The target is a HEPN domain-containing protein from an unclassified Marseillevirus, possibly a single domain of it: MSEEFLKAAENVQKILDALRHRKENYEKDIPQKEASKMFELSIALNVAKKFLLEHKVKETTFTLMKYNVTAQNINSLVEKEKRPQVSRNYKELSDWLISRNFS

The starting binder is a 121-residue nanobody (VHH): QVQLQESGGGLVQPGGSLRLSCAASGRISSSAIASWFRQAPGKEREFVAVAFLSDGDTFYADSVQGRFTVSRDDAKNTVYLQMNSLKPEDTAVYYCAILQRESRSLYVTYWGQGTQVTVSA

Predicted structure:
Amino acid sequence: MSEEFLKAAENVQKILDALRHRKENYEKDIPQKEASKMFELSIALNVAKKFLLEHKVKETTFTLMKYNVTAQNINSLVEKEKRPQVSRNYKELSDWLISRNFS
Amino acid sequence: QVQLQESGGGLVQPGGSLRLSCAASGRISSSAIASWFRQAPGKEREFVAVAFLSDGDTFYADSVQGRFTVSRDDAKNTVYLQMNSLKPEDTAVYYCAILQRESRSLYVTYWGQGTQVTVSA
Repeated sequence: MSEEFLKAAENVQKILDALRHRKENYEKDIPQKEASKMFELSIALNVAKKFLLEHKVKETTFTLMKYNVTAQNINSLVEKEKRPQVSRNYKELSDWLISRNFS
Repeated sequence: QVQLQESGGGLVQPGGSLRLSCAASGRISSSAIASWFRQAPGKEREFVAVAFLSDGDTFYADSVQGRFTVSRDDAKNTVYLQMNSLKPEDTAVYYCAILQRESRSLYVTYWGQGTQVTVSA
């Protein structure tokens, strides 16, 4: 039980790390519009992580829906090299959330 | 296969109310996740509301909190969005979406075709 939530939170953290990696390595090259989207997604992902650590599945699901947190939206903002990992992290998170909401 | 059809849209004055319906042609699972999205011209589709049908918990976008309510018919094949205190910024095409389990490892999201809501004097 607790292990599953920690694993889900880890998947969120790896996505956050990919966004931070781009910001830290290419900050001057990031258009303002993309930087704003990165900030908004990072806030949403941190809120989702908080709900996961509190074992709040519905609130996590709702947060991702509310802020349109999707693999496509995240991958448009991370480095190309990070996209396969981000896609795996998001898929694991999404599949787990769906399963938990129906259990 | 489930087909969804929204209805109940129309033209209404500011401050008015509408109730949207999302009728399903097939069975909606008792544990499905029903949601409403909207899309105004030139804008991205945005989340409006979600209901977790297993226990009735609901969550709303900040912009509609306190004005909109999601509910379900006891027959469980129709989901509603009650829209009160409507504002011009609520003008959009409204879509329902239902996520449900179709088999042990298969989850499908069904989308309706949308219904137009126009709020203007």

The site is largely helical. The nanobody covers the target's Thr61, Phe62 and Met65, forms salt bridges with its Lys58 and Lys66, and reaches its Ile98, Asn101 and Phe102. Numbering is sequential along each chain and follows no antibody scheme. All structures and outcomes are computed, and none has been tested experimentally. Each step edits the baseline, the best nanobody so far, and is compared with it.

## Step 1: Asp57→Tyr

Asp57 in CDR2 lies against the target's Lys58 and forms a salt bridge with it. With tyrosine here, predicted affinity decreases sharply, and the edit is dropped. No reliable binding pose emerges, probably because a bulky neutral ring cannot replace the charge pair.

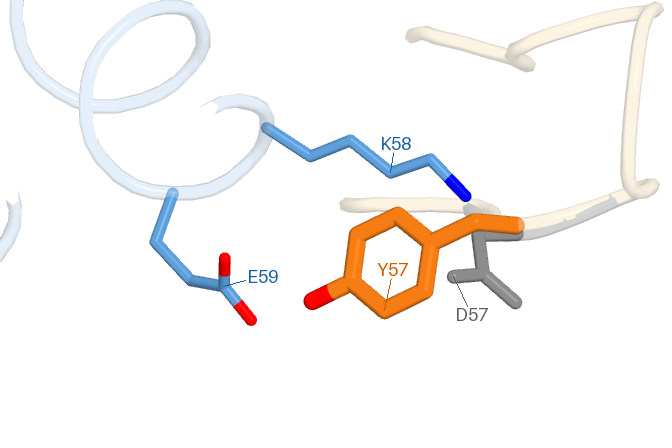
Asp57→Tyr overlaid on the baseline pose near target Lys58 and Glu59, with the old side chain gray, the new one orange and the target blue. Only one of the repeated predictions is pictured each time, with dashes for its possible hydrogen bonds; the description keeps to bonds found in a majority of the models.

## Step 2: Phe59→Trp

Phe59, also in CDR2, rests on the target's Lys58, Glu59 and Phe62. The predicted effect of enlarging it is strongly negative, so phenylalanine stays. The variant cannot be placed with confidence, which suggests that an indole fits this surface poorly.

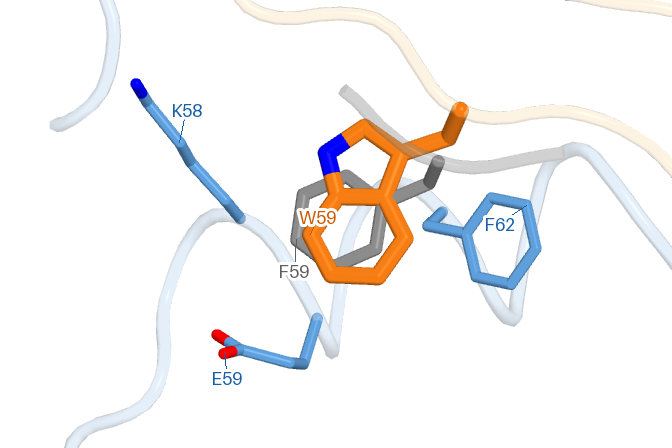
Phe59→Trp beside target Lys58, Glu59 and Phe62.

## Step 3: Tyr107→Pro

Tyr107 in CDR3 contacts the target's Ile98 and Phe102. Proline brings a large decrease in predicted affinity and is discarded. The pose becomes uncertain, plausibly because proline both removes the aromatic surface and restricts the loop backbone.

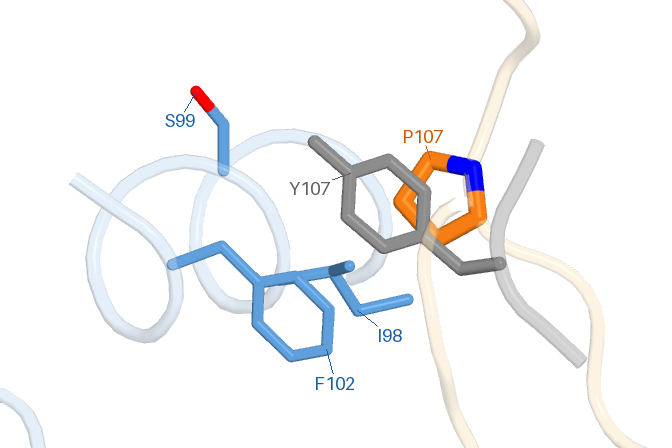
Tyr107→Pro near target Ile98, Ser99 and Phe102.

## Step 4: Leu99→Ser

The binder's Leu99, in CDR3, packs against the target's Phe102. Serine has a positive predicted effect, and this variant becomes the baseline.

The serine only grazes Phe102, but the pose shifts. The binder's Ser31 now meets Phe102, its Arg101 hydrogen-bonds to that residue's backbone, and its Leu106 reaches the target's Leu97. The binder's Tyr107 leaves Ile98 and Phe102. The gain appears to come from this rearrangement more than from serine itself.

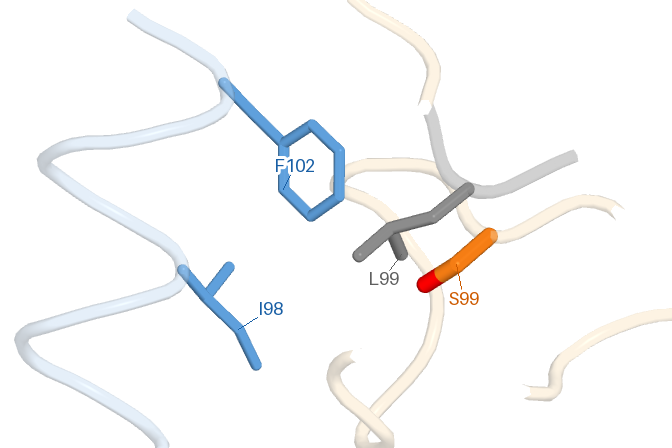
Leu99→Ser near target Ile98 and Phe102.

## Step 5: Leu106→Asn

In the shifted pose, CDR3's Leu106 sits on the target's Ser94, Leu97 and Ile98. Predicted affinity decreases steeply with asparagine, and leucine is retained.

Asn106 makes no lasting contact. The neighbouring Tyr107 moves onto the target's Ile98, giving up Leu64, Met65 and a hydrogen bond to the Val69 backbone. A polar amide is probably a poor partner for the mostly nonpolar patch that leucine covers.

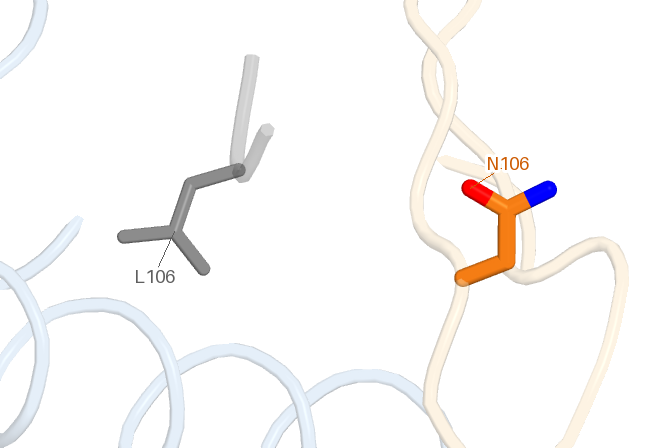
Leu106→Asn with the baseline binder overlaid on the new pose, where no target residue is near enough to draw.

## Step 6: Ser35→Ile and Leu106→Tyr

Ser35 in CDR1 brushes the target's Met65, while Leu106 covers its Ser94, Leu97 and Ile98. Together the edits have a strongly negative predicted effect, and neither is kept. No dependable pose is found. Both add bulk, so crowding is plausible, but their effects cannot be separated.

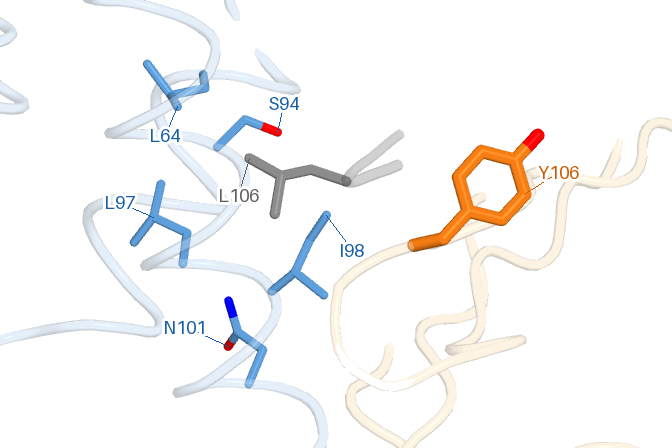
Leu106→Tyr overlaid on the baseline pose among target Leu64, Ser94, Leu97, Ile98 and Asn101.

## Step 7: Phe52→Ala

Phe52 in CDR2 lies across the target's Lys58 and Thr61. Alanine causes predicted affinity to decrease greatly, leaving the baseline as it is. The complex has no well-defined arrangement, presumably because a methyl group leaves empty the space that the ring fills.

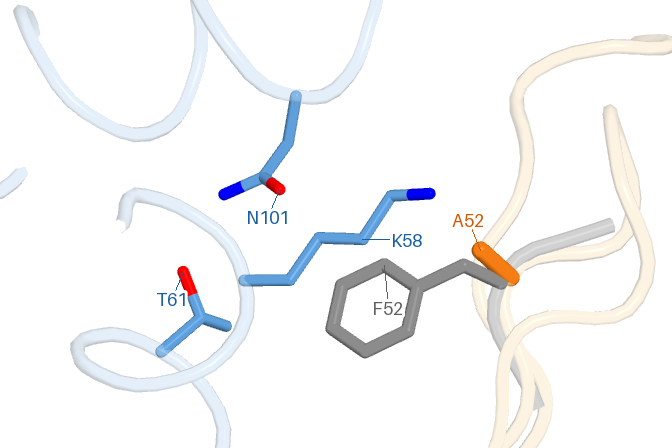
Phe52→Ala overlaid on the baseline pose near target Lys58, Thr61 and Asn101.

## Step 8: Tyr107→Pro

In this baseline, Tyr107 touches the target's Leu64, Met65, Val69 and Thr70, and hydrogen-bonds to its Tyr90 and Val69 backbone. The predicted effect of proline is again strongly negative, and it is not adopted.

Pro107 settles on the target's Ile98 and Phe102 instead. The binder's Arg101 loses its packing and hydrogen bond with Phe102, and its Leu106 loses Leu97. Proline seems unable to support either arrangement of CDR3 as tyrosine does.

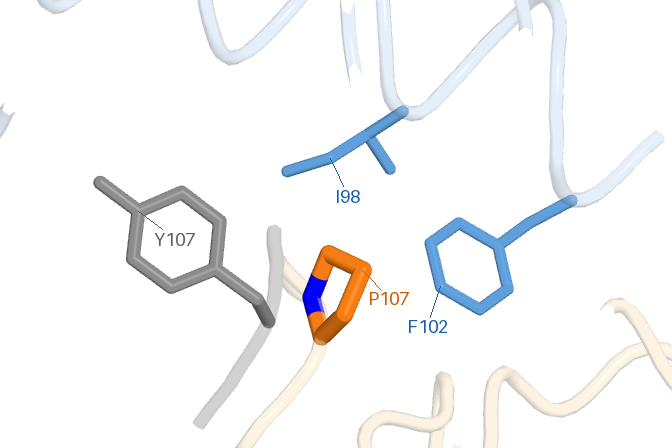
Tyr107→Pro near target Ile98 and Phe102, with the baseline binder overlaid on the new pose.

## Step 9: Ile33→Met and Arg104→Glu

Ile33 in CDR1 contacts the target's Met65, Asn101 and Phe102, and Arg104 in CDR3 only skims its Ile98. A large decrease in predicted affinity follows, so both edits are dropped. The variant lacks a credible pose. Either the loss of isoleucine's branched shape or the charge reversal could be responsible.

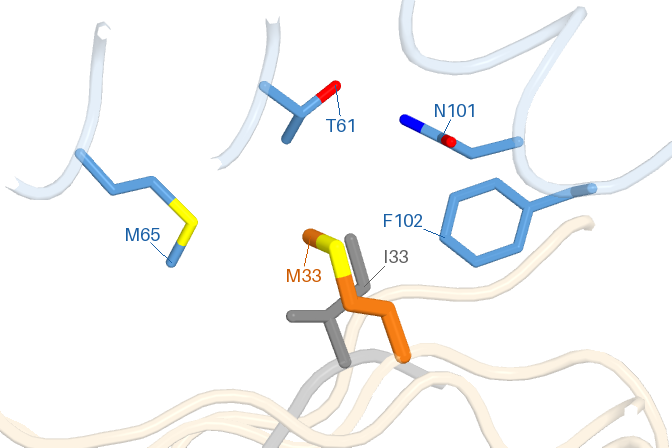
Ile33→Met among target Thr61, Met65, Asn101 and Phe102.

## Step 10: Asp57→Gln and Ser99→Ile

Asp57 pairs with the target's Lys58, and the binder's Ser99 lightly touches Phe102. The combined predicted effect is negative and large, and the baseline stands.

Gln57 still lies against Lys58 but cannot form a salt bridge, while Ile99 makes little more contact than serine. In CDR3, Tyr107 returns to the target's Ile98 and Phe102, Arg101 loses its hydrogen bond, and Leu106 leaves Leu97 and Ile98. The missing charge is a likely contributor, though neither edit is isolated.

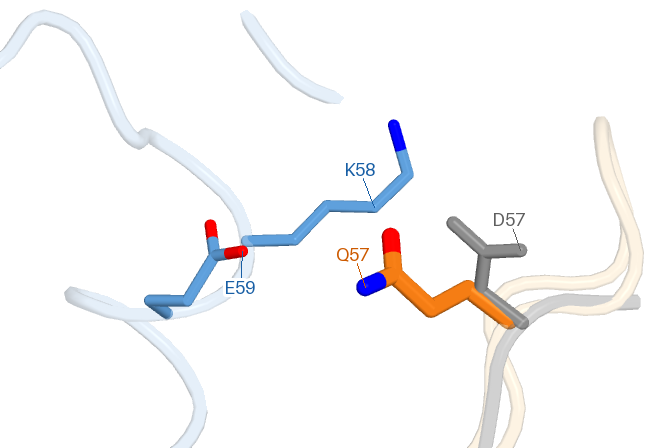
Asp57→Gln beside target Lys58 and Glu59.

## Step 11: Phe52→Trp

Phe52 covers the target's Lys58 and Thr61. With tryptophan, predicted affinity increases, and the edit is carried forward.

Trp52 keeps those contacts and also packs against and hydrogen-bonds to the target's Asn101, although the binder's Ser31 loses its packing on Phe102. The indole offers more surface and an NH donor that phenylalanine lacks, which probably explains the gain.

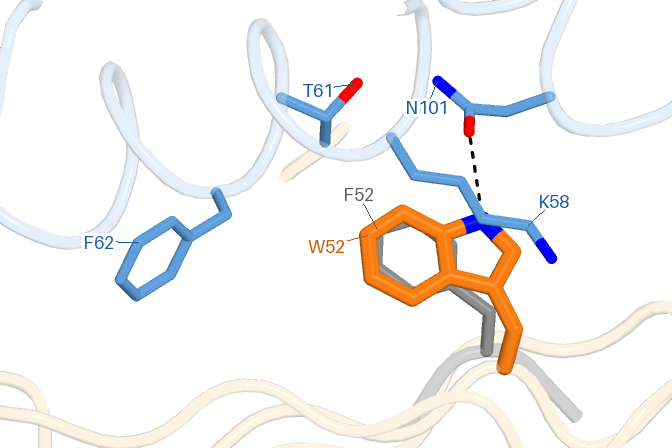
Phe52→Trp among target Lys58, Thr61, Phe62 and Asn101.

## Step 12: Asp57→Glu

This edit lengthens the binder's salt-bridge partner for the target's Lys58. The predicted effect is about neutral, so aspartate remains.

Glu57 preserves the bridge, and the binder's Val50 gains contact with the target's Phe62. However, the longer acid also approaches the target's Glu59, and repulsion there may offset any benefit.

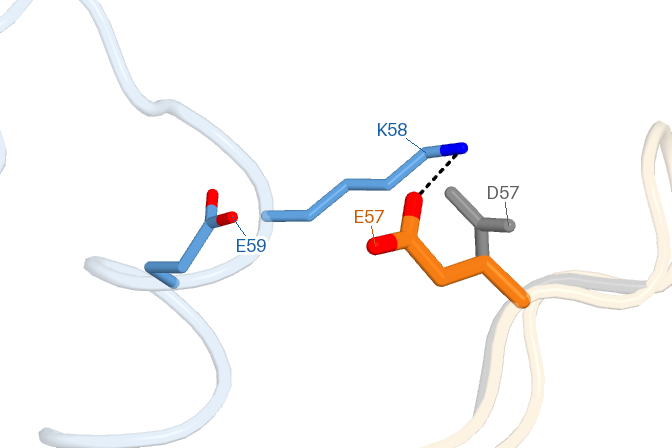
Asp57→Glu beside target Lys58 and Glu59.

## Step 13: Ser31→Thr and Phe59→Thr

Ser31 in CDR1 sits at the fringe of the target's Asn101 and Phe102, and Phe59 rests on its Lys58, Glu59 and Phe62. Predicted affinity decreases by a wide margin, and the pair is discarded. No pose is reliable. Losing the well-packed ring is the likelier cause, but the edit at 31 may contribute.

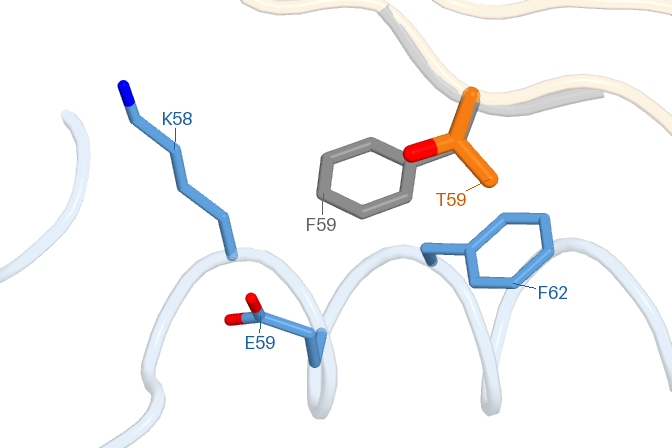
Phe59→Thr overlaid on the baseline pose near target Lys58, Glu59 and Phe62.

## Step 14: Asp57→Glu and Val108→Gln

Asp57 bridges to the target's Lys58, whereas Val108 in CDR3 has no persistent target contact. The predicted effect is positive, and both edits enter the baseline.

Glu57 behaves as in step 12, and Gln108 also stays clear of the target. The binder's Tyr107 moves from Leu64 to Ile98 and Phe102, its Leu106 leaves Leu97, and its Trp52 loses packing on Asn101 but keeps the hydrogen bond. Since Glu57 alone is neutral, Gln108 appears to make the difference, at least alongside it. The contacts do not show why, though an influence on loop shape is possible.

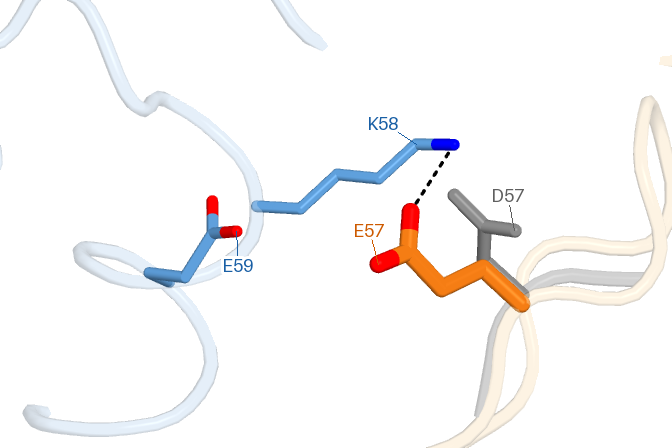
Asp57→Glu next to target Lys58 and Glu59.

## Step 15: Trp52→Phe and Tyr107→Ser

Trp52 lies on the target's Lys58 and Thr61 and hydrogen-bonds to its Asn101, while Tyr107 covers its Ile98 and Phe102. The two edits produce a large decrease in predicted affinity and are not kept.

Phe52 touches Asn101 without a hydrogen bond, and Ser107 instead contacts and hydrogen-bonds to the target's Asp95. In CDR1, Ile33 trades the target's Phe102 for Ile98, Ser31 gains Phe102, and Ser35 gains Met65. These additions apparently do not replace what is lost, and either edit could account for the result.

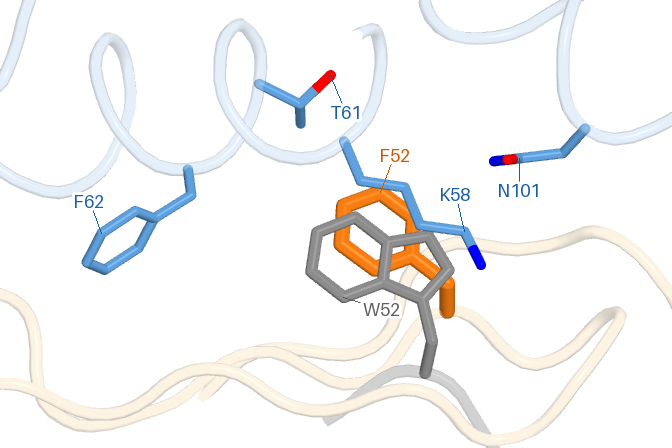
Trp52→Phe among target Lys58, Thr61, Phe62 and Asn101.

## Step 16: Ser99→Leu

The binder's Ser99 makes only glancing contact with the target's Phe102. Restoring leucine increases predicted affinity, giving a new baseline.

Leu99 packs against Phe102, Trp52 regains its packing on the target's Asn101, and Tyr107 adds the target's Ser99. The contrast with step 4 suggests that context decides this position. Serine helps there through a shift in pose, but with Tyr107 back on Ile98 and Phe102, direct nonpolar contact seems more valuable.

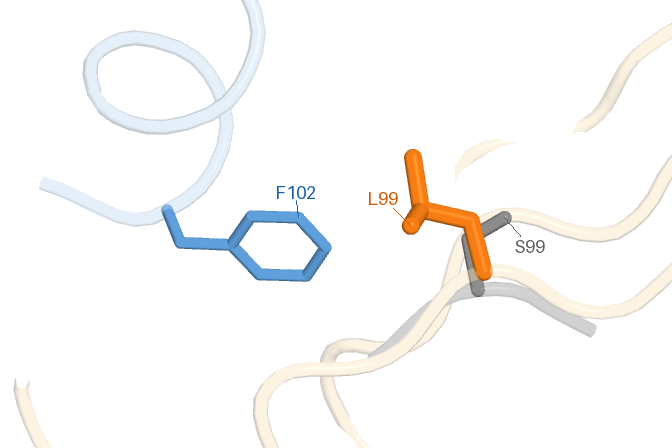
Ser99→Leu against target Phe102.

## Step 17: Trp52→Phe

Trp52 now packs on the target's Lys58, Thr61 and Asn101 and hydrogen-bonds to the last. Phenylalanine has a strongly negative predicted effect, so tryptophan stays.

Phe52 keeps Lys58 and Thr61 but loses Asn101, and the binder's Tyr107 loses the target's Ser99. This single edit supports the inference that the indole's reach and hydrogen bond matter.

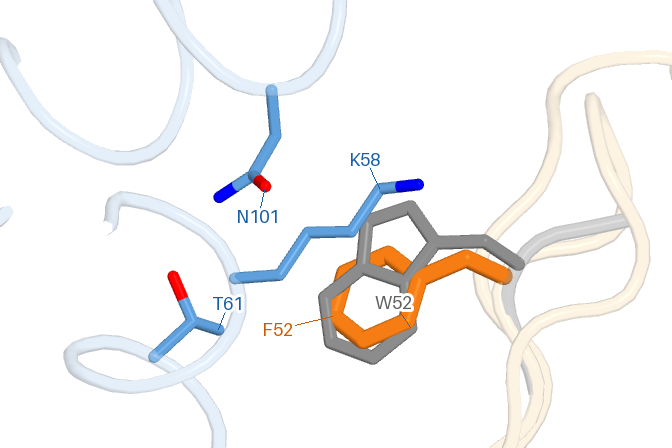
Trp52→Phe near target Lys58, Thr61 and Asn101.

## The resulting design

The best design is the step 16 variant, which differs from the start by Phe52→Trp, Asp57→Glu and Val108→Gln. Its predicted affinity is far higher than the start's, and its interface is modelled with confidence.

Its sequence is: QVQLQESGGGLVQPGGSLRLSCAASGRISSSAIASWFRQAPGKEREFVAVAWLSDGETFYADSVQGRFTVSRDDAKNTVYLQMNSLKPEDTAVYYCAILQRESRSLYQTYWGQGTQVTVSA

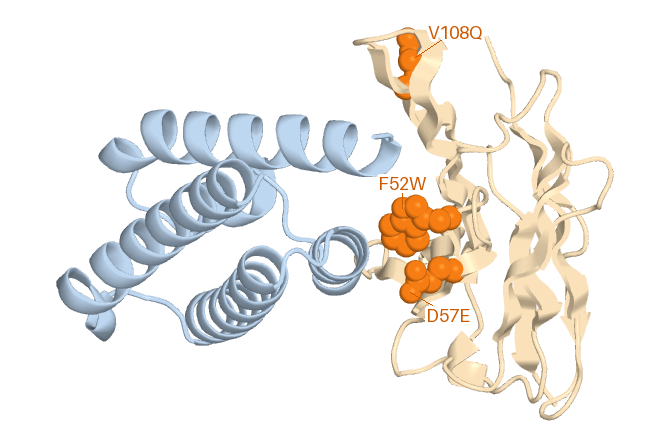
The final complex, with the target pale blue, the binder pale orange and the side chains that differ from the start as orange spheres.

## What the predictions favor

Around the target's Lys58, the predictions favor an aromatic and acidic CDR2. Binder position 52 does best with tryptophan, which spans Lys58, Thr61 and Asn101 and hydrogen-bonds to the last. Position 57 suits either aspartate or glutamate, and position 59 suits phenylalanine.

Around the target's Ile98 and Phe102, they favor nonpolar and aromatic cover from the binder's Ile33, Leu99 and Tyr107, although the preference at 99 depends on the rest of the design. Gln108 appears to help indirectly. The binder's Phe37, Phe47 and Val50 on the target's Met65, its Arg101 on Phe102, and the salt bridges from its Asp55 and Asp62 to Lys58 and Lys66 complete the interface but are never varied.

The predictions argue against a smaller side chain at binder position 52, an uncharged one at 57, tryptophan at 59 and proline at 107. Asparagine at 106 is also disfavored in the pose where leucine meets the target.